The target is a mercury transporter from Campylobacter, or possibly one domain of it. The site centres on a short helix and the loop leading into it, which together present a pair of cysteines and several hydrophobic side chains.

Target sequence: MRKFIIILLFCSSVFANKTYEIKVDGMHCPLCTAMVRGAVLKVKGIIKARATLDDKMLRVEAEDSVEKQSILDAIATTGYKGEFIE

The binder is a nanobody, with this starting sequence: EVQLVESGGGVVQPGRSLRLSCAASGFTVSSDSMHWVRQAPGKGLEWIGWIETDGTINYNPSLKSLVTISRDDSTNTLYLQMNSLRAEDTAIYYCARLVEPSPDQETQYWGKGTLVTVSS

Every structure and binding effect described here is computed, not measured. Residues are numbered sequentially along each chain, without an antibody scheme. Substitutions are always in the binder, and each candidate is compared with the parent sequence, the best design so far.

At the start, binder Trp47 and Trp50 cover the target's cysteine region. Binder His35, Leu45, Leu98 and Trp110 gather around target Pro30, Leu31 and Met35.

Q: What do Glu100→Tyr, Glu106→Asn and Gln108→Ile do together in CDR3? Glu100 has no lasting contact, while Glu106 touches target Ala34 and forms a salt bridge with Arg37. Gln108 lies against target Leu31, Ala34 and Met35, hydrogen bonding to the Ala34 backbone.

A: The predicted effect is positive, and this candidate becomes the parent sequence. Tyr100 hydrogen bonds to the backbone of target Ala51, while Asn106 and Ile108 keep the old packing without the polar links. Binder Ala96 now meets target Leu31, and binder Pro103 reaches a target strand, touching Thr52 and bonding backbone to backbone with Ala51. The wider interface may explain the gain, though no single substitution can be credited.

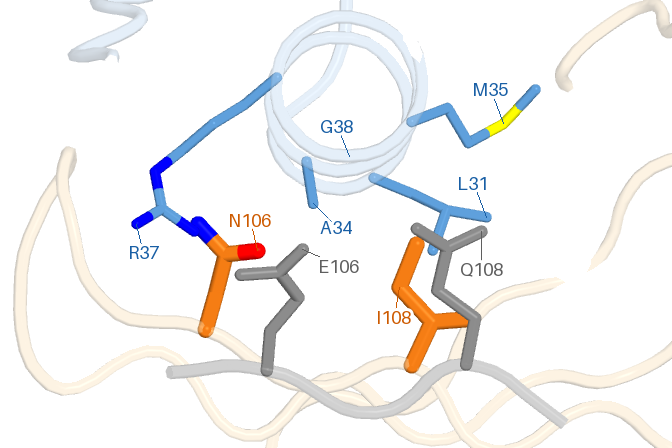
Gln108→Ile and Glu106→Asn, with old side chains in gray, new ones in orange, and target Leu31, Ala34, Met35, Arg37 and Gly38 in blue. In every panel, a dashed line is a polar contact in that particular model; only those that persist from model to model count as bonds in the text.

Q: How does Asp104→Asn fare? This CDR3 aspartate makes a backbone hydrogen bond to target Arg37 and rests against target Arg50, forming a salt bridge.

A: It is expected to be a much weaker binder. Asn104 only grazes target Arg37, and binder Pro103 loses its hold on the strand. Since the two side chains are similar in shape, the lost charge is a plausible cause.

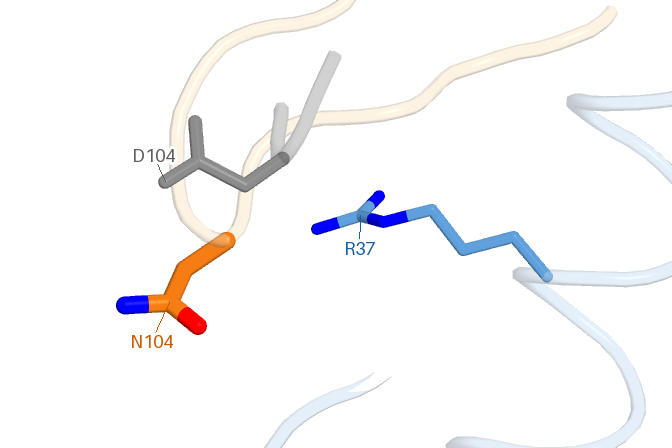
Asp104→Asn near target Arg37, with the old binder overlaid on the new pose.

Q: What about Asp104→Arg, which reverses the charge that faces target Arg37 and Arg50?

A: The calculation strongly disfavors it. Arg104 hardly reaches target Arg37, and binder Pro103 again leaves the strand. The target's two arginines probably repel a third.

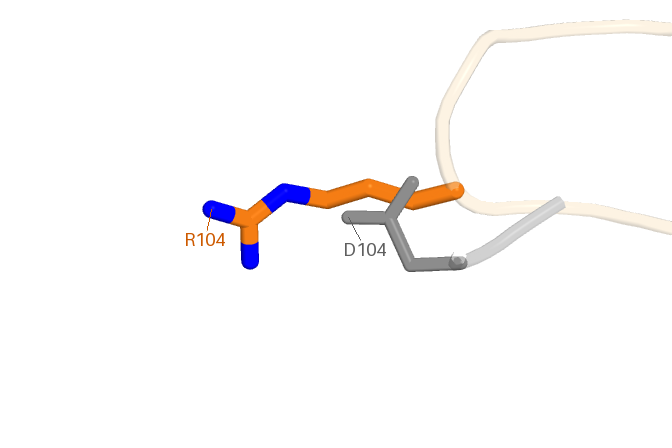
Asp104→Arg, with the old binder overlaid on the new pose and no target residue near enough to draw.

Q: What follows from His35→Tyr in CDR1 with Ala96→Glu and Ile108→Leu in CDR3? All three old residues touch target Leu31. His35 also meets target Pro30, and Ile108 meets target Ala34 and Met35.

A: The predicted effect is strongly negative, and no reliable binding arrangement emerges. A charge beside target Leu31 could be costly, but so could either change in shape.

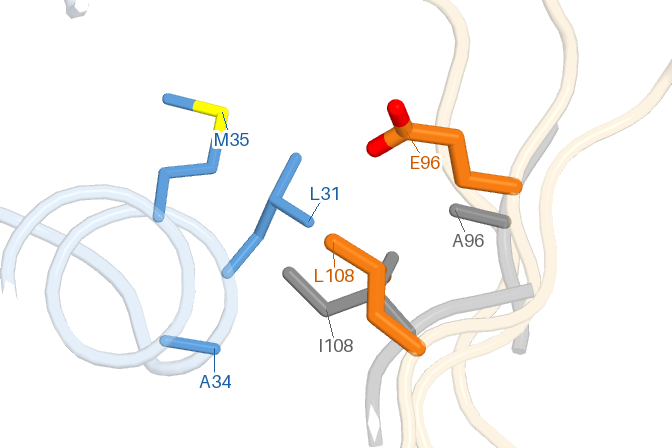
Ile108→Leu and Ala96→Glu beside target Leu31, Ala34 and Met35.

Q: How do Ala96→Arg and Tyr100→Phe compare with the parent sequence? Ala96 touches target Leu31, and Tyr100 bonds to the backbone of target Ala51.

A: This candidate is heavily disfavored by the calculation and cannot be placed with confidence. Arginine may crowd a hydrophobic spot, while phenylalanine lacks tyrosine's hydrogen-bonding hydroxyl.

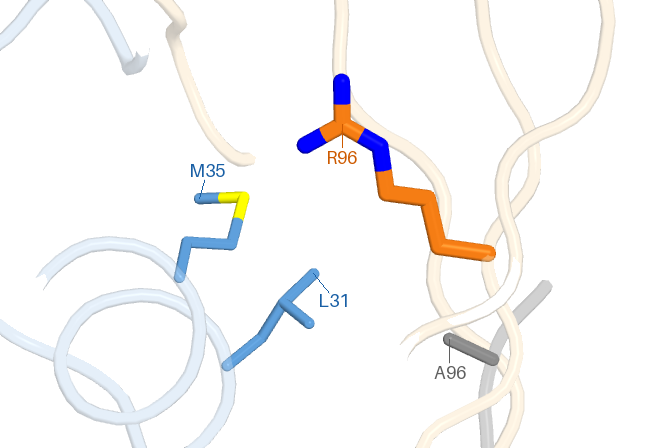
Ala96→Arg beside target Leu31 and Met35.

Q: What happens with His35→Leu, Trp50→Phe and Gln105→Asp, one in each CDR? His35 contacts target Pro30 and Leu31, Trp50 covers target Cys29 and Pro30, and Gln105 brushes target Arg37.

A: Much weaker binding is predicted, with no dependable model of the complex. Changing both rings around target Pro30 may spoil the fit there.

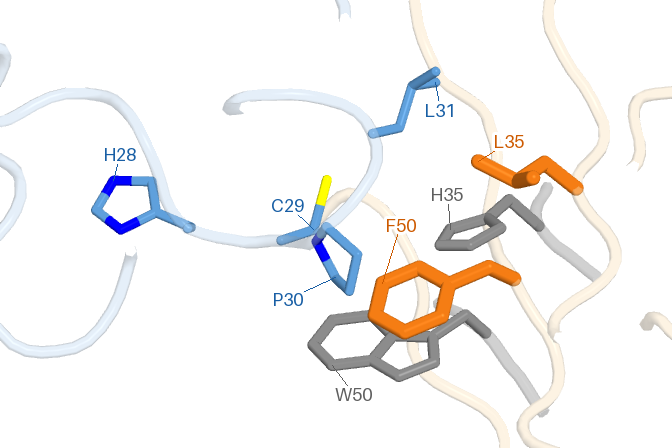
Trp50→Phe and His35→Leu beside target His28, Cys29, Pro30 and Leu31.

Q: And if Gln105→Asp is paired with Val29→Ile in CDR1? Gln105 skims target Arg37, and Val29 has no steady partner on the target.

A: The calculation favors this pair, and both enter the parent sequence. Ile29 still makes no stable contact, and Asp105 only brushes target Arg37, so contacts do not explain the gain. Charge attraction or better packing within the binder might. The result also suggests that the previous candidate suffered from its other two substitutions.

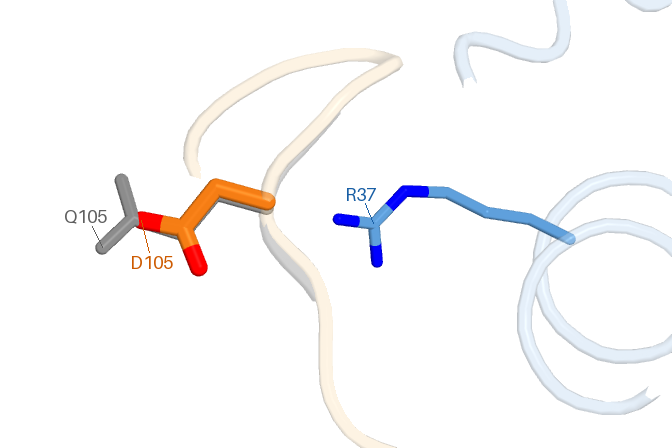
Gln105→Asp near target Arg37.

Q: What does Pro103→Tyr do? This CDR3 proline sits against target Arg50 and Thr52 and shares a backbone hydrogen bond with Ala51.

A: The predicted effect is large and negative. Tyr103 keeps both packing partners but loses the hydrogen bond. Proline's rigid ring probably shapes the loop to meet the strand.

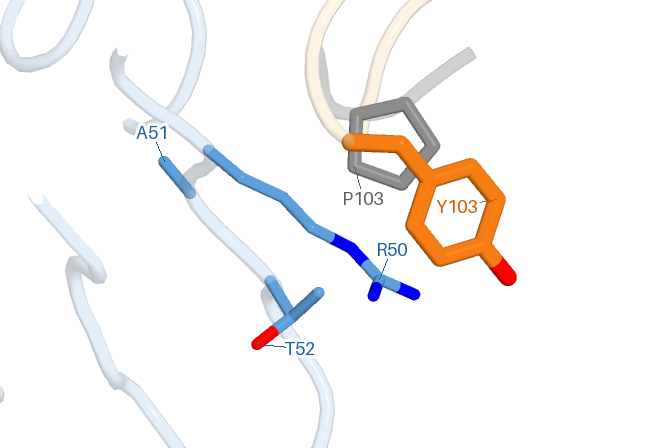
Pro103→Tyr beside target Arg50, Ala51 and Thr52.

Q: How do Leu98→Tyr and Asn106→Arg fare in CDR3? Leu98 lies against target Pro30 and Leu31, while Asn106 touches target Ala34 and now hydrogen bonds to Arg37.

A: The candidate is expected to be a far weaker binder, and its position on the target is uncertain. Tyrosine may be too bulky, or the new arginine may be repelled by target Arg37.

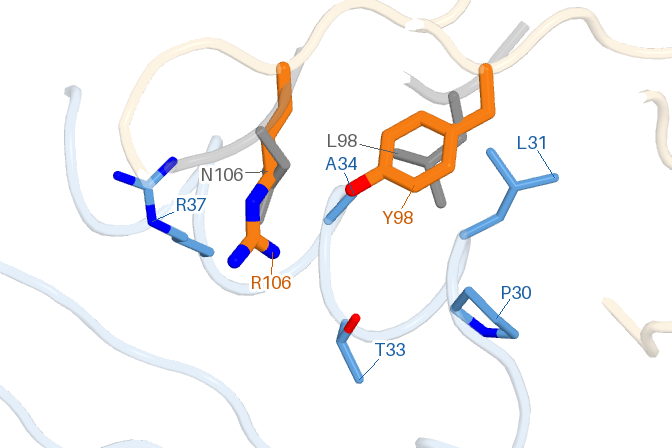
Leu98→Tyr and Asn106→Arg beside target Pro30, Leu31, Thr33, Ala34 and Arg37.

Q: What comes of Asp104→Tyr with Asp105→Gly? Asp104 has its backbone bond to target Arg37 and leans on Arg50, while Asp105 grazes target Arg37.

A: The pair is strongly disfavored by the calculation. Both positions keep their contacts, so these offer no explanation. Losing two negative charges near arginines, or loosening the loop with glycine, may be responsible.

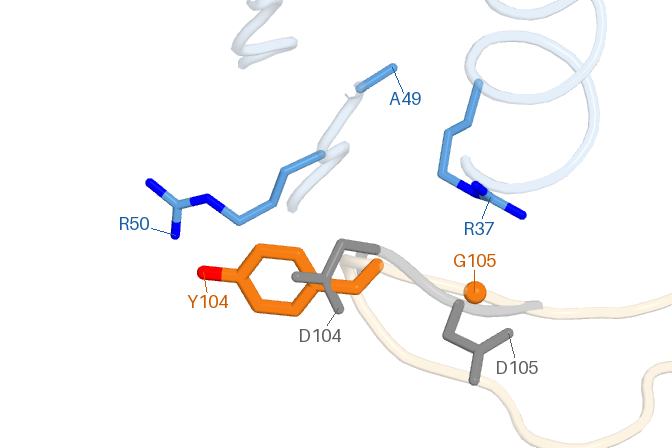
Asp104→Tyr and Asp105→Gly beside target Arg37, Ala49 and Arg50.

Q: What is the effect of Pro101→Leu, at a CDR3 position with no steady target contact?

A: This candidate is expected to be a stronger binder and becomes the parent sequence. Leu101 makes no lasting contact either, and binder His35 loses touch with target Pro30. The contacts leave the gain unexplained, though the loop may settle more easily without this proline.

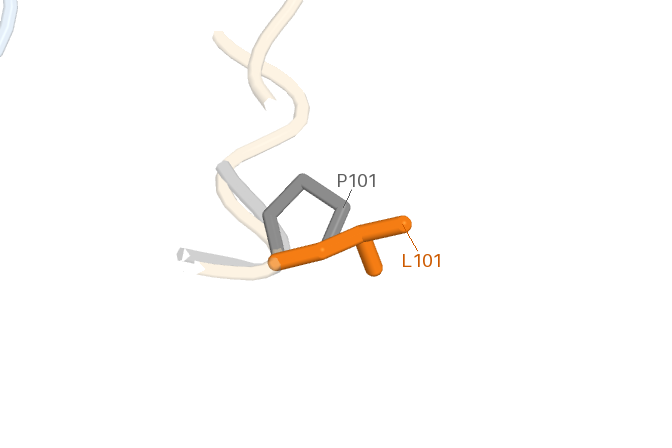
Pro101→Leu, with no target residue near enough to draw.

Q: What if Asp32→Ser in CDR1 joins two reversions, Tyr100→Glu and Ile108→Gln? Asp32 has no stable contact, Tyr100 now just brushes target Thr33 and Ala51, and Ile108 covers target Leu31, Ala34 and Met35.

A: The predicted effect is sharply negative. Ser32 finds no steady partner, and Glu100 grazes target Pro30 and Thr33. Gln108 regains its bond to the target Ala34 backbone but loses Leu31. Binder His35 recovers target Pro30, while binder Asn106 loses a hydrogen bond to target Arg37. Poorer hydrophobic packing may contribute, but the three effects cannot be separated.

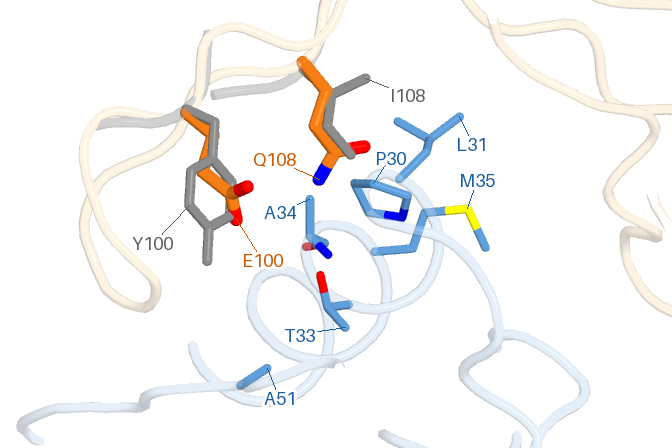
Ile108→Gln and Tyr100→Glu beside target Pro30, Leu31, Thr33, Ala34, Met35 and Ala51.

Q: How does Asn106→Phe do? In the parent sequence, Asn106 holds target Arg37 through both backbone and side-chain hydrogen bonds.

A: Binding is predicted to be much weaker. Phe106 trades those bonds for packing against target Ala34, Arg37 and Gly38. Binder Pro103 and Asp104 gain polar links to target Arg37, but Pro103 loses target Arg50 and Ala51, and binder Trp47 loses target Cys32. The large ring seems to shift the wider interface.

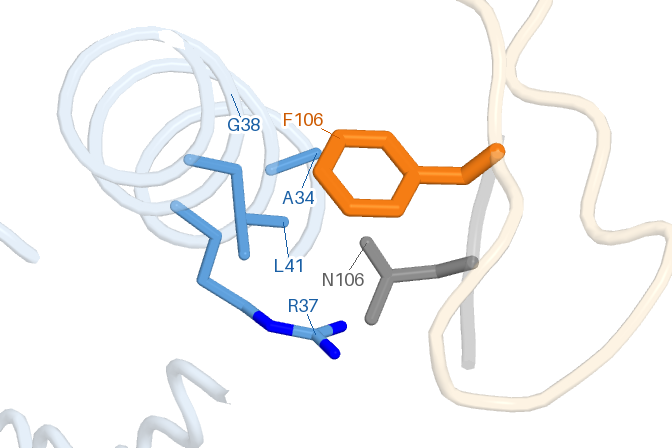
Asn106→Phe beside target Ala34, Arg37, Gly38 and Leu41.

Q: What about Pro103→Phe with Asp104→Tyr? Pro103 meets target Arg50, Ala51 and Thr52, and Asp104 meets target Arg37 and Arg50.

A: The calculation disfavors this by a wide margin. Both new residues make backbone bonds to target Arg37, Tyr104 extends onto target Lys48 and Ala49, and binder His35 regains target Pro30. These contacts apparently cannot offset losing the negative charge and the bond to target Ala51.

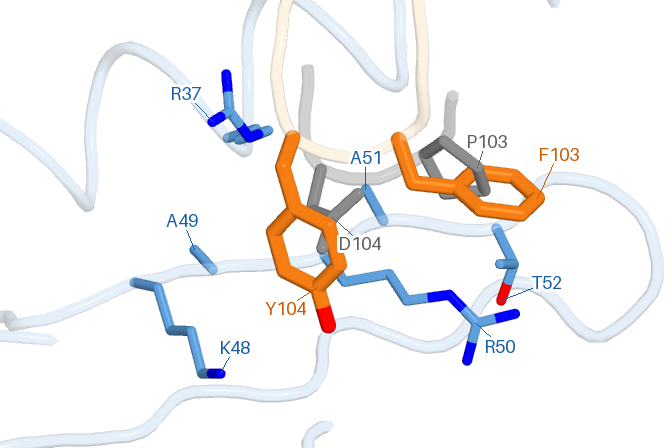
Pro103→Phe and Asp104→Tyr beside target Arg37 and Lys48 through Thr52.

Q: What does Asp104→Gly do, removing the side chain from the residue that contacts target Arg37 and Arg50?

A: A far weaker binder is expected, with no trustworthy placement on the target. Glycine can still form backbone bonds, so the aspartate side chain itself probably matters.

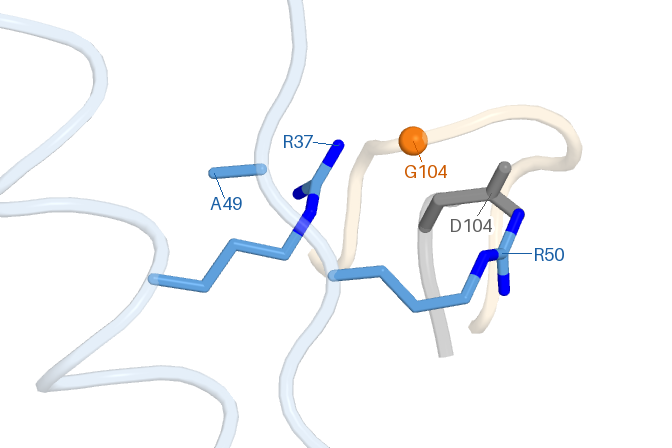
Asp104→Gly beside target Arg37, Ala49 and Arg50.

Q: How does Ala96→Leu combine with Asp104→Gly? Ala96 touches target Leu31, and Asp104 contacts target Arg37 and Arg50.

A: The predicted effect is again strongly negative, and the complex remains uncertain. Asp104→Gly does this alone, so little can be learned about Leu96.

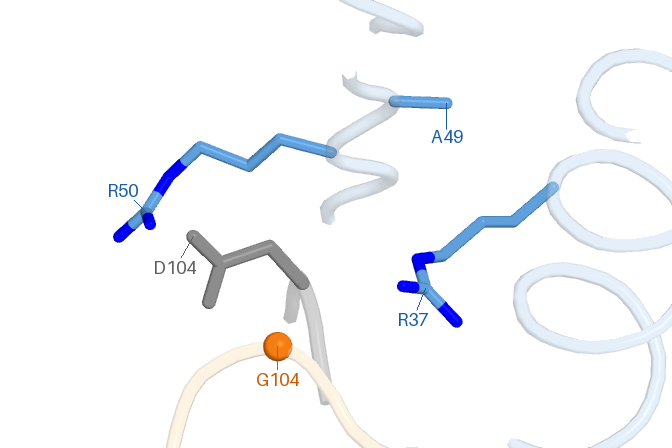
Asp104→Gly beside target Arg37, Ala49 and Arg50, with the variant overlaid on the earlier design's pose.

The best design overall carries Val29→Ile, Glu100→Tyr, Pro101→Leu, Gln105→Asp, Glu106→Asn and Gln108→Ile. It is expected to be a much stronger binder than the start, and its interface is modelled with confidence.

Final sequence: EVQLVESGGGVVQPGRSLRLSCAASGFTISSDSMHWVRQAPGKGLEWIGWIETDGTINYNPSLKSLVTISRDDSTNTLYLQMNSLRAEDTAIYYCARLVYLSPDDNTIYWGKGTLVTVSS

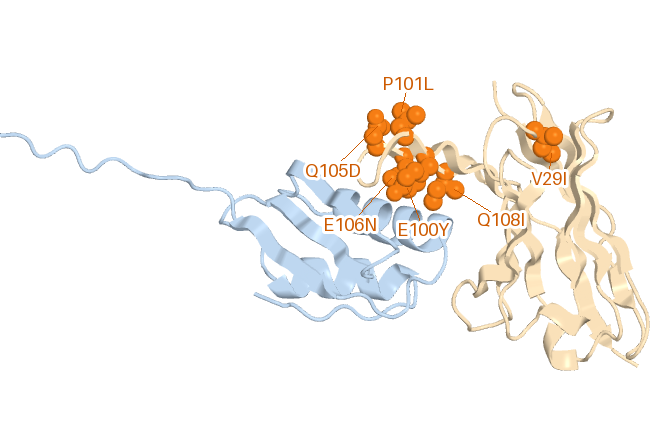
The whole final complex, with the target in pale blue, the binder in pale orange and side chains that differ from the start as orange spheres.

For this target, the predictions favor a binder that covers the hydrophobic patch and also reaches the neighbouring arginines and strand. Binder Trp47 and Trp50 lie over the cysteine region, while binder His35, Leu45, Ala96, Leu98, Ile108 and Trp110 give target Leu31 and Met35 a mostly nonpolar cover. Candidates that put charge or extra bulk there are disfavored, although each also carries other substitutions.

The clearest predicted preferences are in CDR3: proline at 103 for the backbone bond to target Ala51, aspartate at 104 beside target Arg37 and Arg50, and a compact hydrogen-bonding asparagine at 106. The calculations argue against aromatic rings at these three positions, and against removing or reversing the negative charge at 104.